The target is peptide-methionine (R)-S-oxide reductase from Giardia intestinalis, an enzyme of the family that repairs oxidized methionine. Its binding site here is a patch of strands and surrounding loops, with a mixture of aromatic, polar and charged side chains.

Target sequence: MTTSSLIADLPKWRAVPDEQYAALKTNARSPKDAHGARELTPAQRNVLFNHGTEQAFNNEYYACKSSGTYICRACHLALFSSGDKFDSGTGWPSFVSPLDYRVVAYTHDTSHNMERTEVHCANCGAHQGHVFNDGPAPTGLRFCINSASILLRPEDSK

The starting design is a helical minibinder of 89 residues: NVEEEIKEVLSEVLTKFIESQGKNPEFLKDEIDQIADVVLKAEDGEQAAKEAVGVVRYYMPLKPKVKKKLRKELKKKLRKLVERAKAAQ

Co-folded model of the target and the binder:
Amino acid sequence: MTTSSLIADLPKWRAVPDEQYAALKTNARSPKDAHGARELTPAQRNVLFNHGTEQAFNNEYYACKSSGTYICRACHLALFSSGDKFDSGTGWPSFVSPLDYRVVAYTHDTSHNMERTEVHCANCGAHQGHVFNDGPAPTGLRFCINSASILLRPEDSK
Amino acid sequence: NVEEEIKEVLSEVLTKFIESQGKNPEFLKDEIDQIADVVLKAEDGEQAAKEAVGVVRYYMPLKPKVKKKLRKELKKKLRKLVERAKAAQ
């Protein structure tokens, strides 16, 4: 199965009702406010807006097992659940799926004579990472995400 | 030094592997220092091989059987170098 064909099947596995999808966007900033967010460090801005790269096995979330929701660090759109996180052995946080197929968007990346699929936030366009077709069931996808691109919102918060 | 020997082994093994998969190994020029760094920090040859494969998987998908074969080859080639690197610390 190609990465593109697995992405096309994603709504079969991850399409929440519209009310729940709207809830994923409750705290999302506009694209303008996301790009202007003053709390982002220069390193975070480089990954989010300039396609910078984090170091494998030396980033905030690669081994994180805490429960919660991973939101876009720039705009706060809810992107991934800790329940979809798995140990891929790559040194970056990996997810089998986004929370809903609509929260991420994709760009074809041919850099380094490699064909990869870039993942970015569907709300603000910030770079998230790449997706590959070597992931586990049910999707067969591995969303390989930069820790600098996401922020964990703990589940126990009320 | 042992770091340069590790880079030479990684370059040789990974270039040959990537080409055997029909891919261009050019990305290794940008990543070899990072791969060597994770290998130097590993506890043993098995961990070193796991971490080196981890960086490769960021650039290209690896089917489970192919991944296991690469990991075994890297463990074989890196074991003594990792032991020497730890002894020098």

Nothing is measured in the laboratory: the structures are predictions, and each effect is judged from the computed interface. Every round makes an edit to the best binder so far, called the reference, which is initially the starting design.

Round 1 makes Y58V in binder helix 3, where Tyr58 rests against the target's Trp92 and Cys144 and hydrogen-bonds to its His130. The variant is a far poorer predicted binder and cannot be placed reliably on the target. Valine probably lacks the reach to fill the space of the aromatic ring, and it has no hydroxyl.

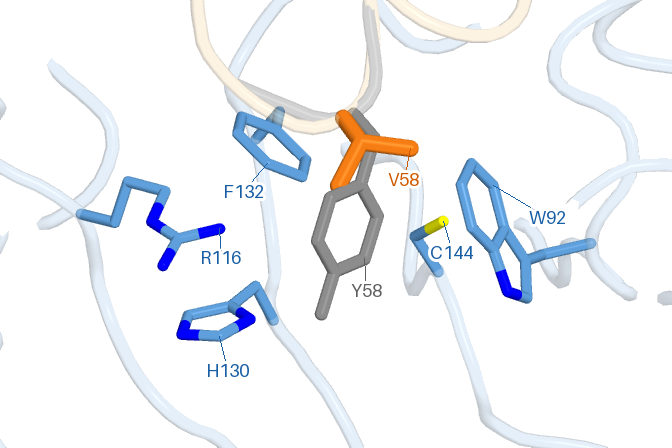
Y58V is overlaid on the reference pose, with the old side chain in gray, the new one in orange, and target residues including Trp92, His130 and Cys144 in blue. Throughout, dashed lines are the polar contacts of just the one model drawn; only those that persist from model to model count as bonds in the text.

Round 2 tries M60Q, replacing a binder loop methionine that lies against the target's Met114. This gives a poorer predicted binder of uncertain placement. Glutamine is similar in length, so the loss suggests that the contact depends on a nonpolar side chain.

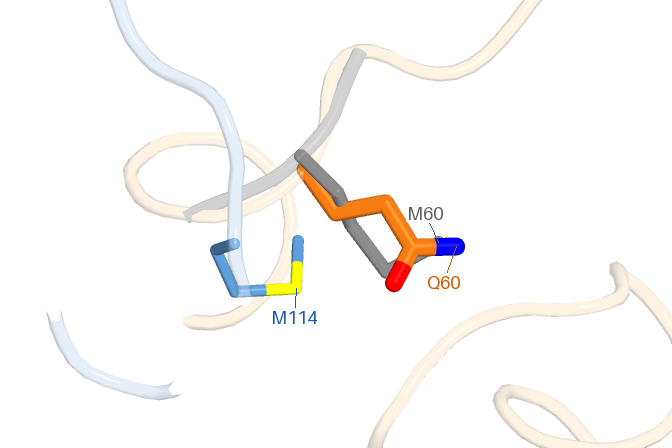
M60Q is overlaid on the reference pose beside target Met114.

The adjacent Pro61 touches the target's Asp134, and round 3 changes it with P61Y. Predicted binding is much poorer, and no dependable complex emerges. Proline restricts the backbone and may hold this loop in shape, although the bulk of tyrosine could also be responsible.

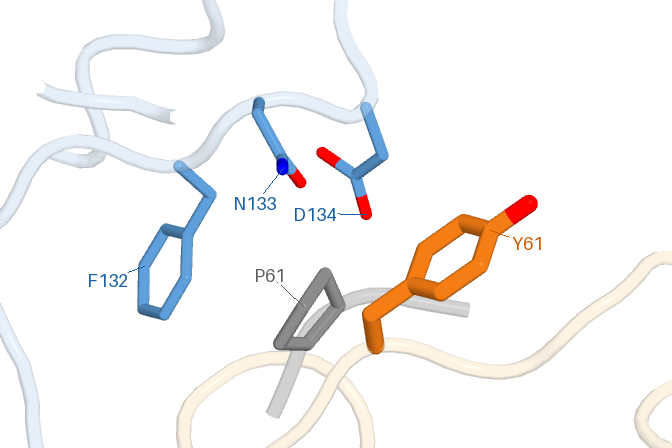
P61Y is shown with target Phe132, Asn133 and Asp134.

In round 4, N24F alters another binder loop, where Asn24 meets the target's Asn113. The result is a far poorer predicted binder with no settled position. A large hydrophobic ring may be ill suited to this polar partner.

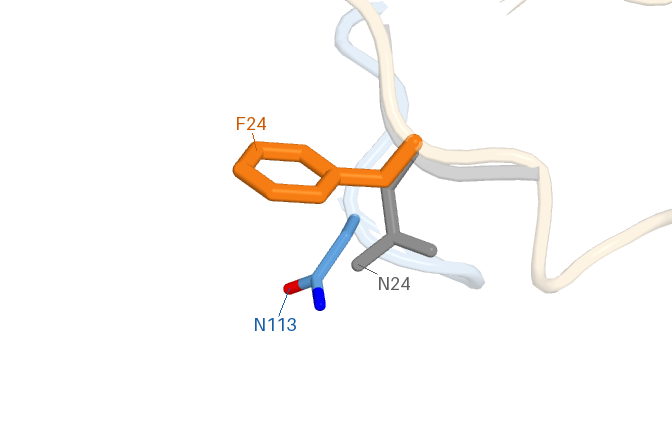
N24F is superimposed on the reference pose near target Asn113.

Round 5 introduces G54L in helix 3, where the glycine only grazes the target's Gly89, Thr90 and Trp92. The variant is a much poorer predicted binder, and its docking is unreliable. The helix probably approaches the target too closely here to leave room for leucine.

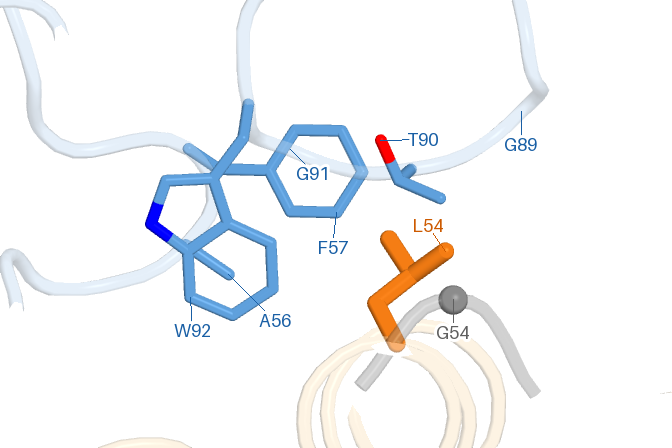
G54L appears among target residues including Gly89, Thr90 and Trp92.

Round 6 makes V55I, adding one carbon to a side chain in light contact with the target's Ala56, Thr90 and Trp92. Predicted binding falls sharply, leaving no trustworthy arrangement to inspect. Crowding is a plausible cause, since a light contact need not imply spare room.

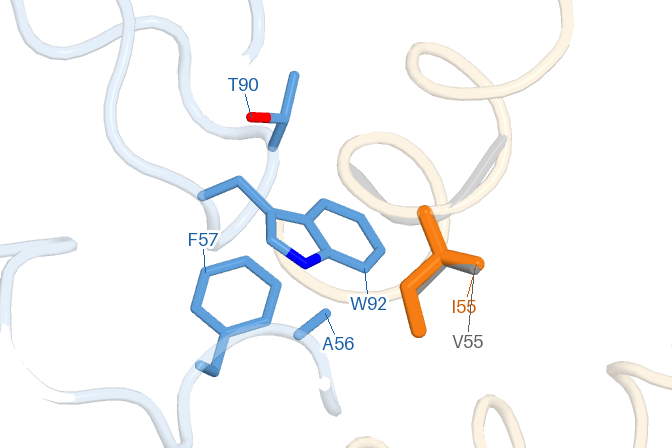
V55I is laid onto the reference pose with target Ala56, Phe57, Thr90 and Trp92.

In round 7, V38Y enlarges a helix 2 residue that brushes the target's Ala56 and Phe57. The variant is a comparable predicted binder, so the reference stays. The tyrosine lies against both residues and hydrogen-bonds to the Ala56 backbone. Elsewhere, binder Pro61 reaches target Phe132 and binder Lys63 bonds to the backbone of target Asn133, while binder Tyr58 loses its bond to target His130. Position 38 appears to have room for a ring, but added contacts need not bring a net gain.

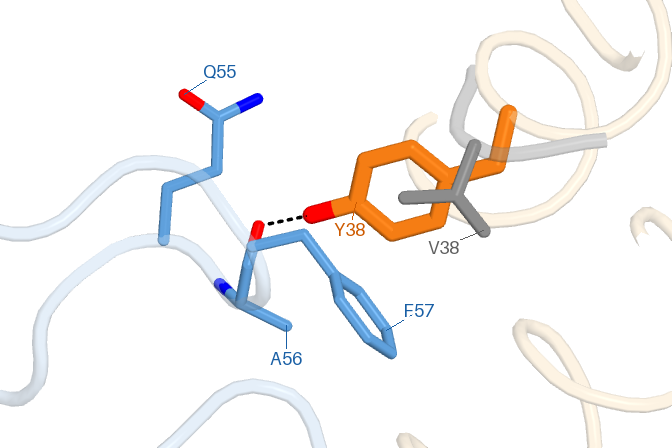
V38Y is shown beside target Gln55, Ala56 and Phe57.

Round 8 tests V55T at the valine that skims the target's Ala56, Thr90 and Trp92. This is a far poorer predicted binder, without a reliable placement. Threonine keeps the shape of valine but swaps a methyl for a hydroxyl. Together with V55I, this suggests that the position is sensitive to both size and polarity.

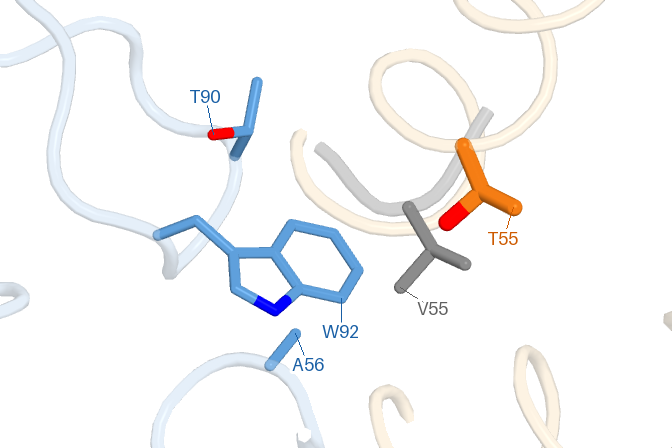
V55T is drawn with target Ala56, Thr90 and Trp92.

Round 9 applies N24L to the asparagine that touches target Asn113. A much poorer predicted binder results, and its position is uncertain. Since leucine fares like the larger phenylalanine, the likely cause is loss of asparagine's polar amide or of a loop conformation it favors.

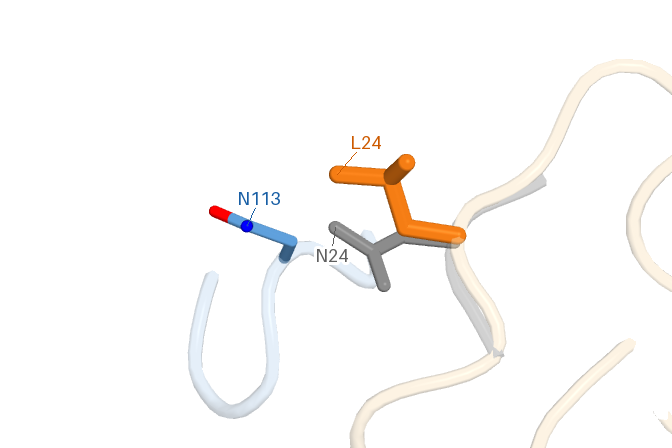
N24L is overlaid on the reference pose next to target Asn113.

Round 10 makes Y59R in helix 3, where Tyr59 leans on the target's Arg116. Predicted binding is essentially unchanged, and the edit is not kept. The arginine touches target His112 and Arg116 and hydrogen-bonds to the histidine. Binder Pro61 gains contact with target Phe132, but binder Phe27 leaves target His112 and binder Tyr58 loses its bond to target His130. These losses and the positive charge close to Arg116 may cancel the gains.

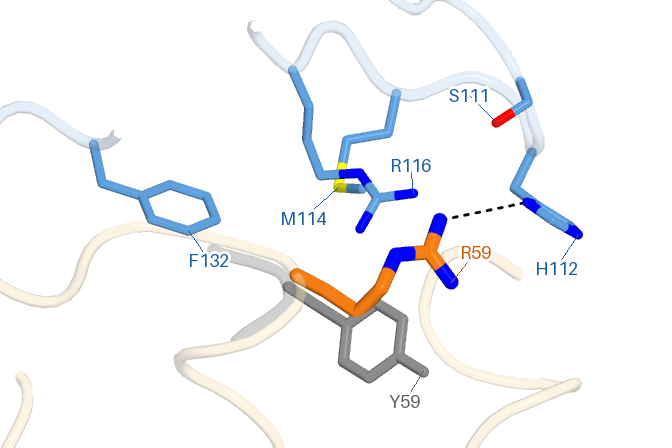
Y59R is shown with target residues including His112, Met114 and Arg116.

In round 11, K23L replaces a loop lysine that has no persistent contact with the target. The variant proves a far poorer predicted binder, with no dependable docking. The contacts do not explain the loss.

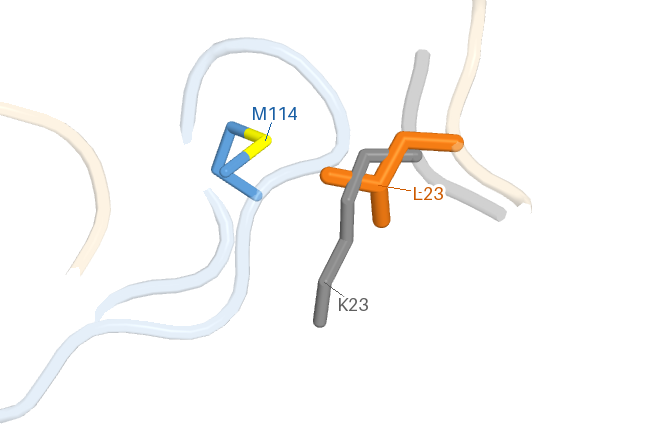
K23L is superimposed on the reference pose near target Met114.

Round 12 tries L62K at a loop residue whose backbone hydrogen-bonds to the target's Asp134. The outcome is a much poorer predicted binder that cannot be positioned with confidence. Lysine could make the same backbone bond, so the leucine side chain may matter for supporting the loop.

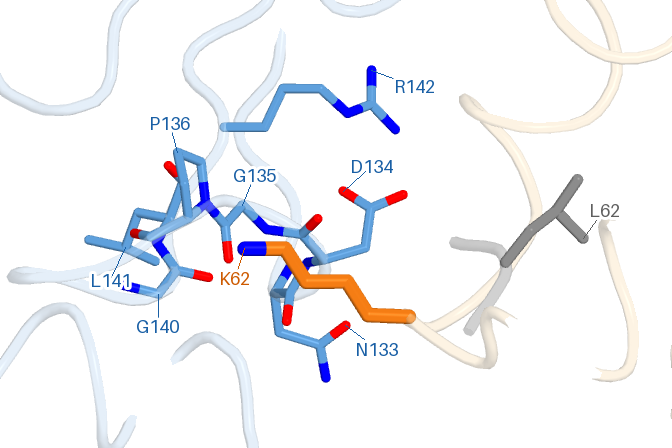
L62K is laid onto the reference pose among target residues including Asn133, Asp134 and Arg142.

Round 13 makes K41S in helix 2, where Lys41 makes no lasting contact with the target. The variant is a far better predicted binder and becomes the reference. Ser41 has no regular partner on the target either. Binder Pro61 gains contact with target Phe132, and binder Tyr58 loses its bond to target His130. Both shifts also occur in rounds 7 and 10 without benefit, so the contacts leave this gain unexplained.

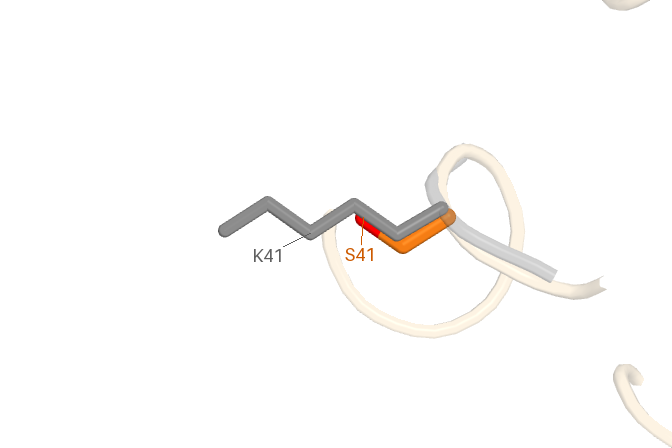
K41S is shown with no target residue near enough to draw.

Round 14 adds R57M to the reference carrying Ser41. In helix 3, Arg57 forms a salt bridge with the target's Asp134, hydrogen-bonds to its Ser88 backbone, and lies against its Thr90 and Arg142, also bonding to Arg142 through the binder backbone. The edit yields a much better predicted binder and is carried forward. Met57 keeps the contacts with Thr90 and Arg142, including the backbone bond, while binder Lys63 now touches target Asp134. Methionine is long but uncharged, and relief of repulsion from Arg142 probably outweighs the lost salt bridge and Ser88 bond.

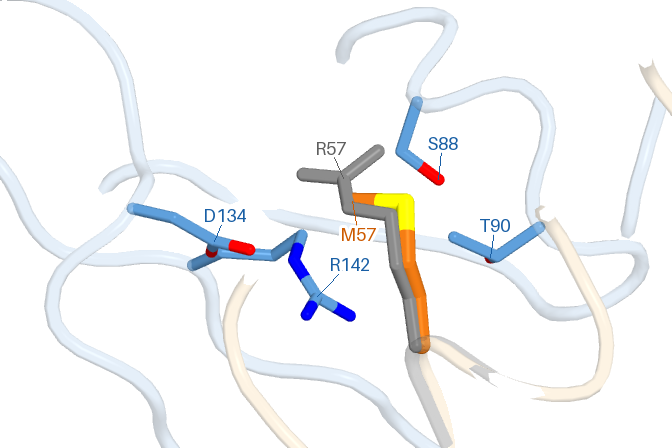
R57M is shown with target Ser88, Thr90, Asp134 and Arg142.

Round 15 applies E51K to the reference carrying Ser41 and Met57, reversing the charge of a helix 3 residue that rests on the target's Phe57. This is a better predicted binder, and it becomes the reference. Lys51 still lies against Phe57. Binder Lys67 gains a hydrogen bond to the backbone of target Ser88, and binder Asp30 loses one to target His112. A long, positive side chain may suit the aromatic ring better than a carboxylate does, though the shifts elsewhere could contribute.

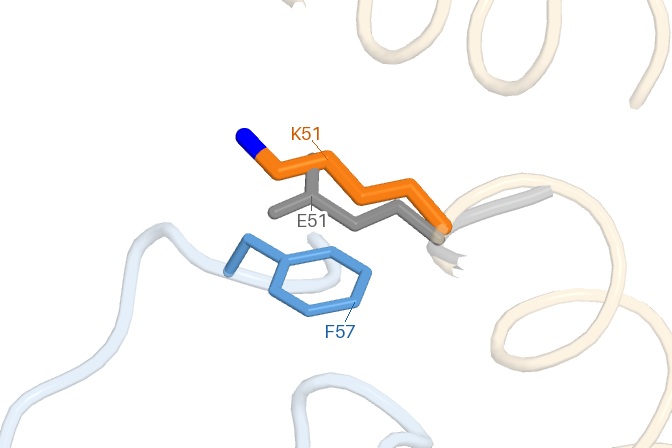
E51K is drawn beside target Phe57.

The best design overall, a far better predicted binder than the start, combines K41S, R57M and E51K: NVEEEIKEVLSEVLTKFIESQGKNPEFLKDEIDQIADVVLSAEDGEQAAKKAVGVVMYYMPLKPKVKKKLRKELKKKLRKLVERAKAAQ

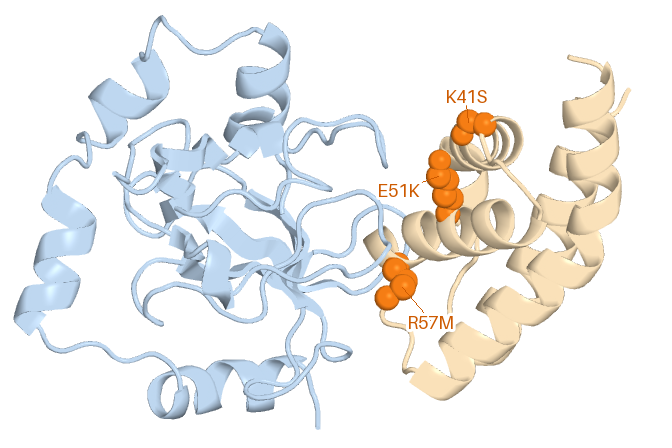
The whole final complex is shown with the target in pale blue, the binder in pale orange, and the side chains changed by K41S, R57M and E51K as orange spheres.

For this target, the predictions favor an interface carried by binder helix 3 and the loop after it. They favor an aromatic Tyr58, which in the final complex lies against target Thr53, Trp92 and Cys144 and hydrogen-bonds to Thr53; its earlier bond to His130 appears dispensable. They prefer uncharged methionine to arginine at binder position 57, beside target Arg142, and lysine to glutamate at 51, against target Phe57. The following loop does best with nonpolar Met60 on target Met114, Pro61 on target Phe132 and Asp134, and Leu62 offering its backbone to Asp134. Elsewhere in the binder, the predictions favor polar Asn24 beside target Asn113, Lys23, which ends up touching target Met114, and serine at 41, for reasons that remain unclear.

Tyrosine at binder position 38 and arginine at 59 are tolerated in the starting design without predicted gain. The changes to avoid are added bulk at Gly54, a larger or more polar residue at Val55, hydrophobic replacements at 23 and 24, a small side chain at 58, and disturbance of the loop from 60 to 62.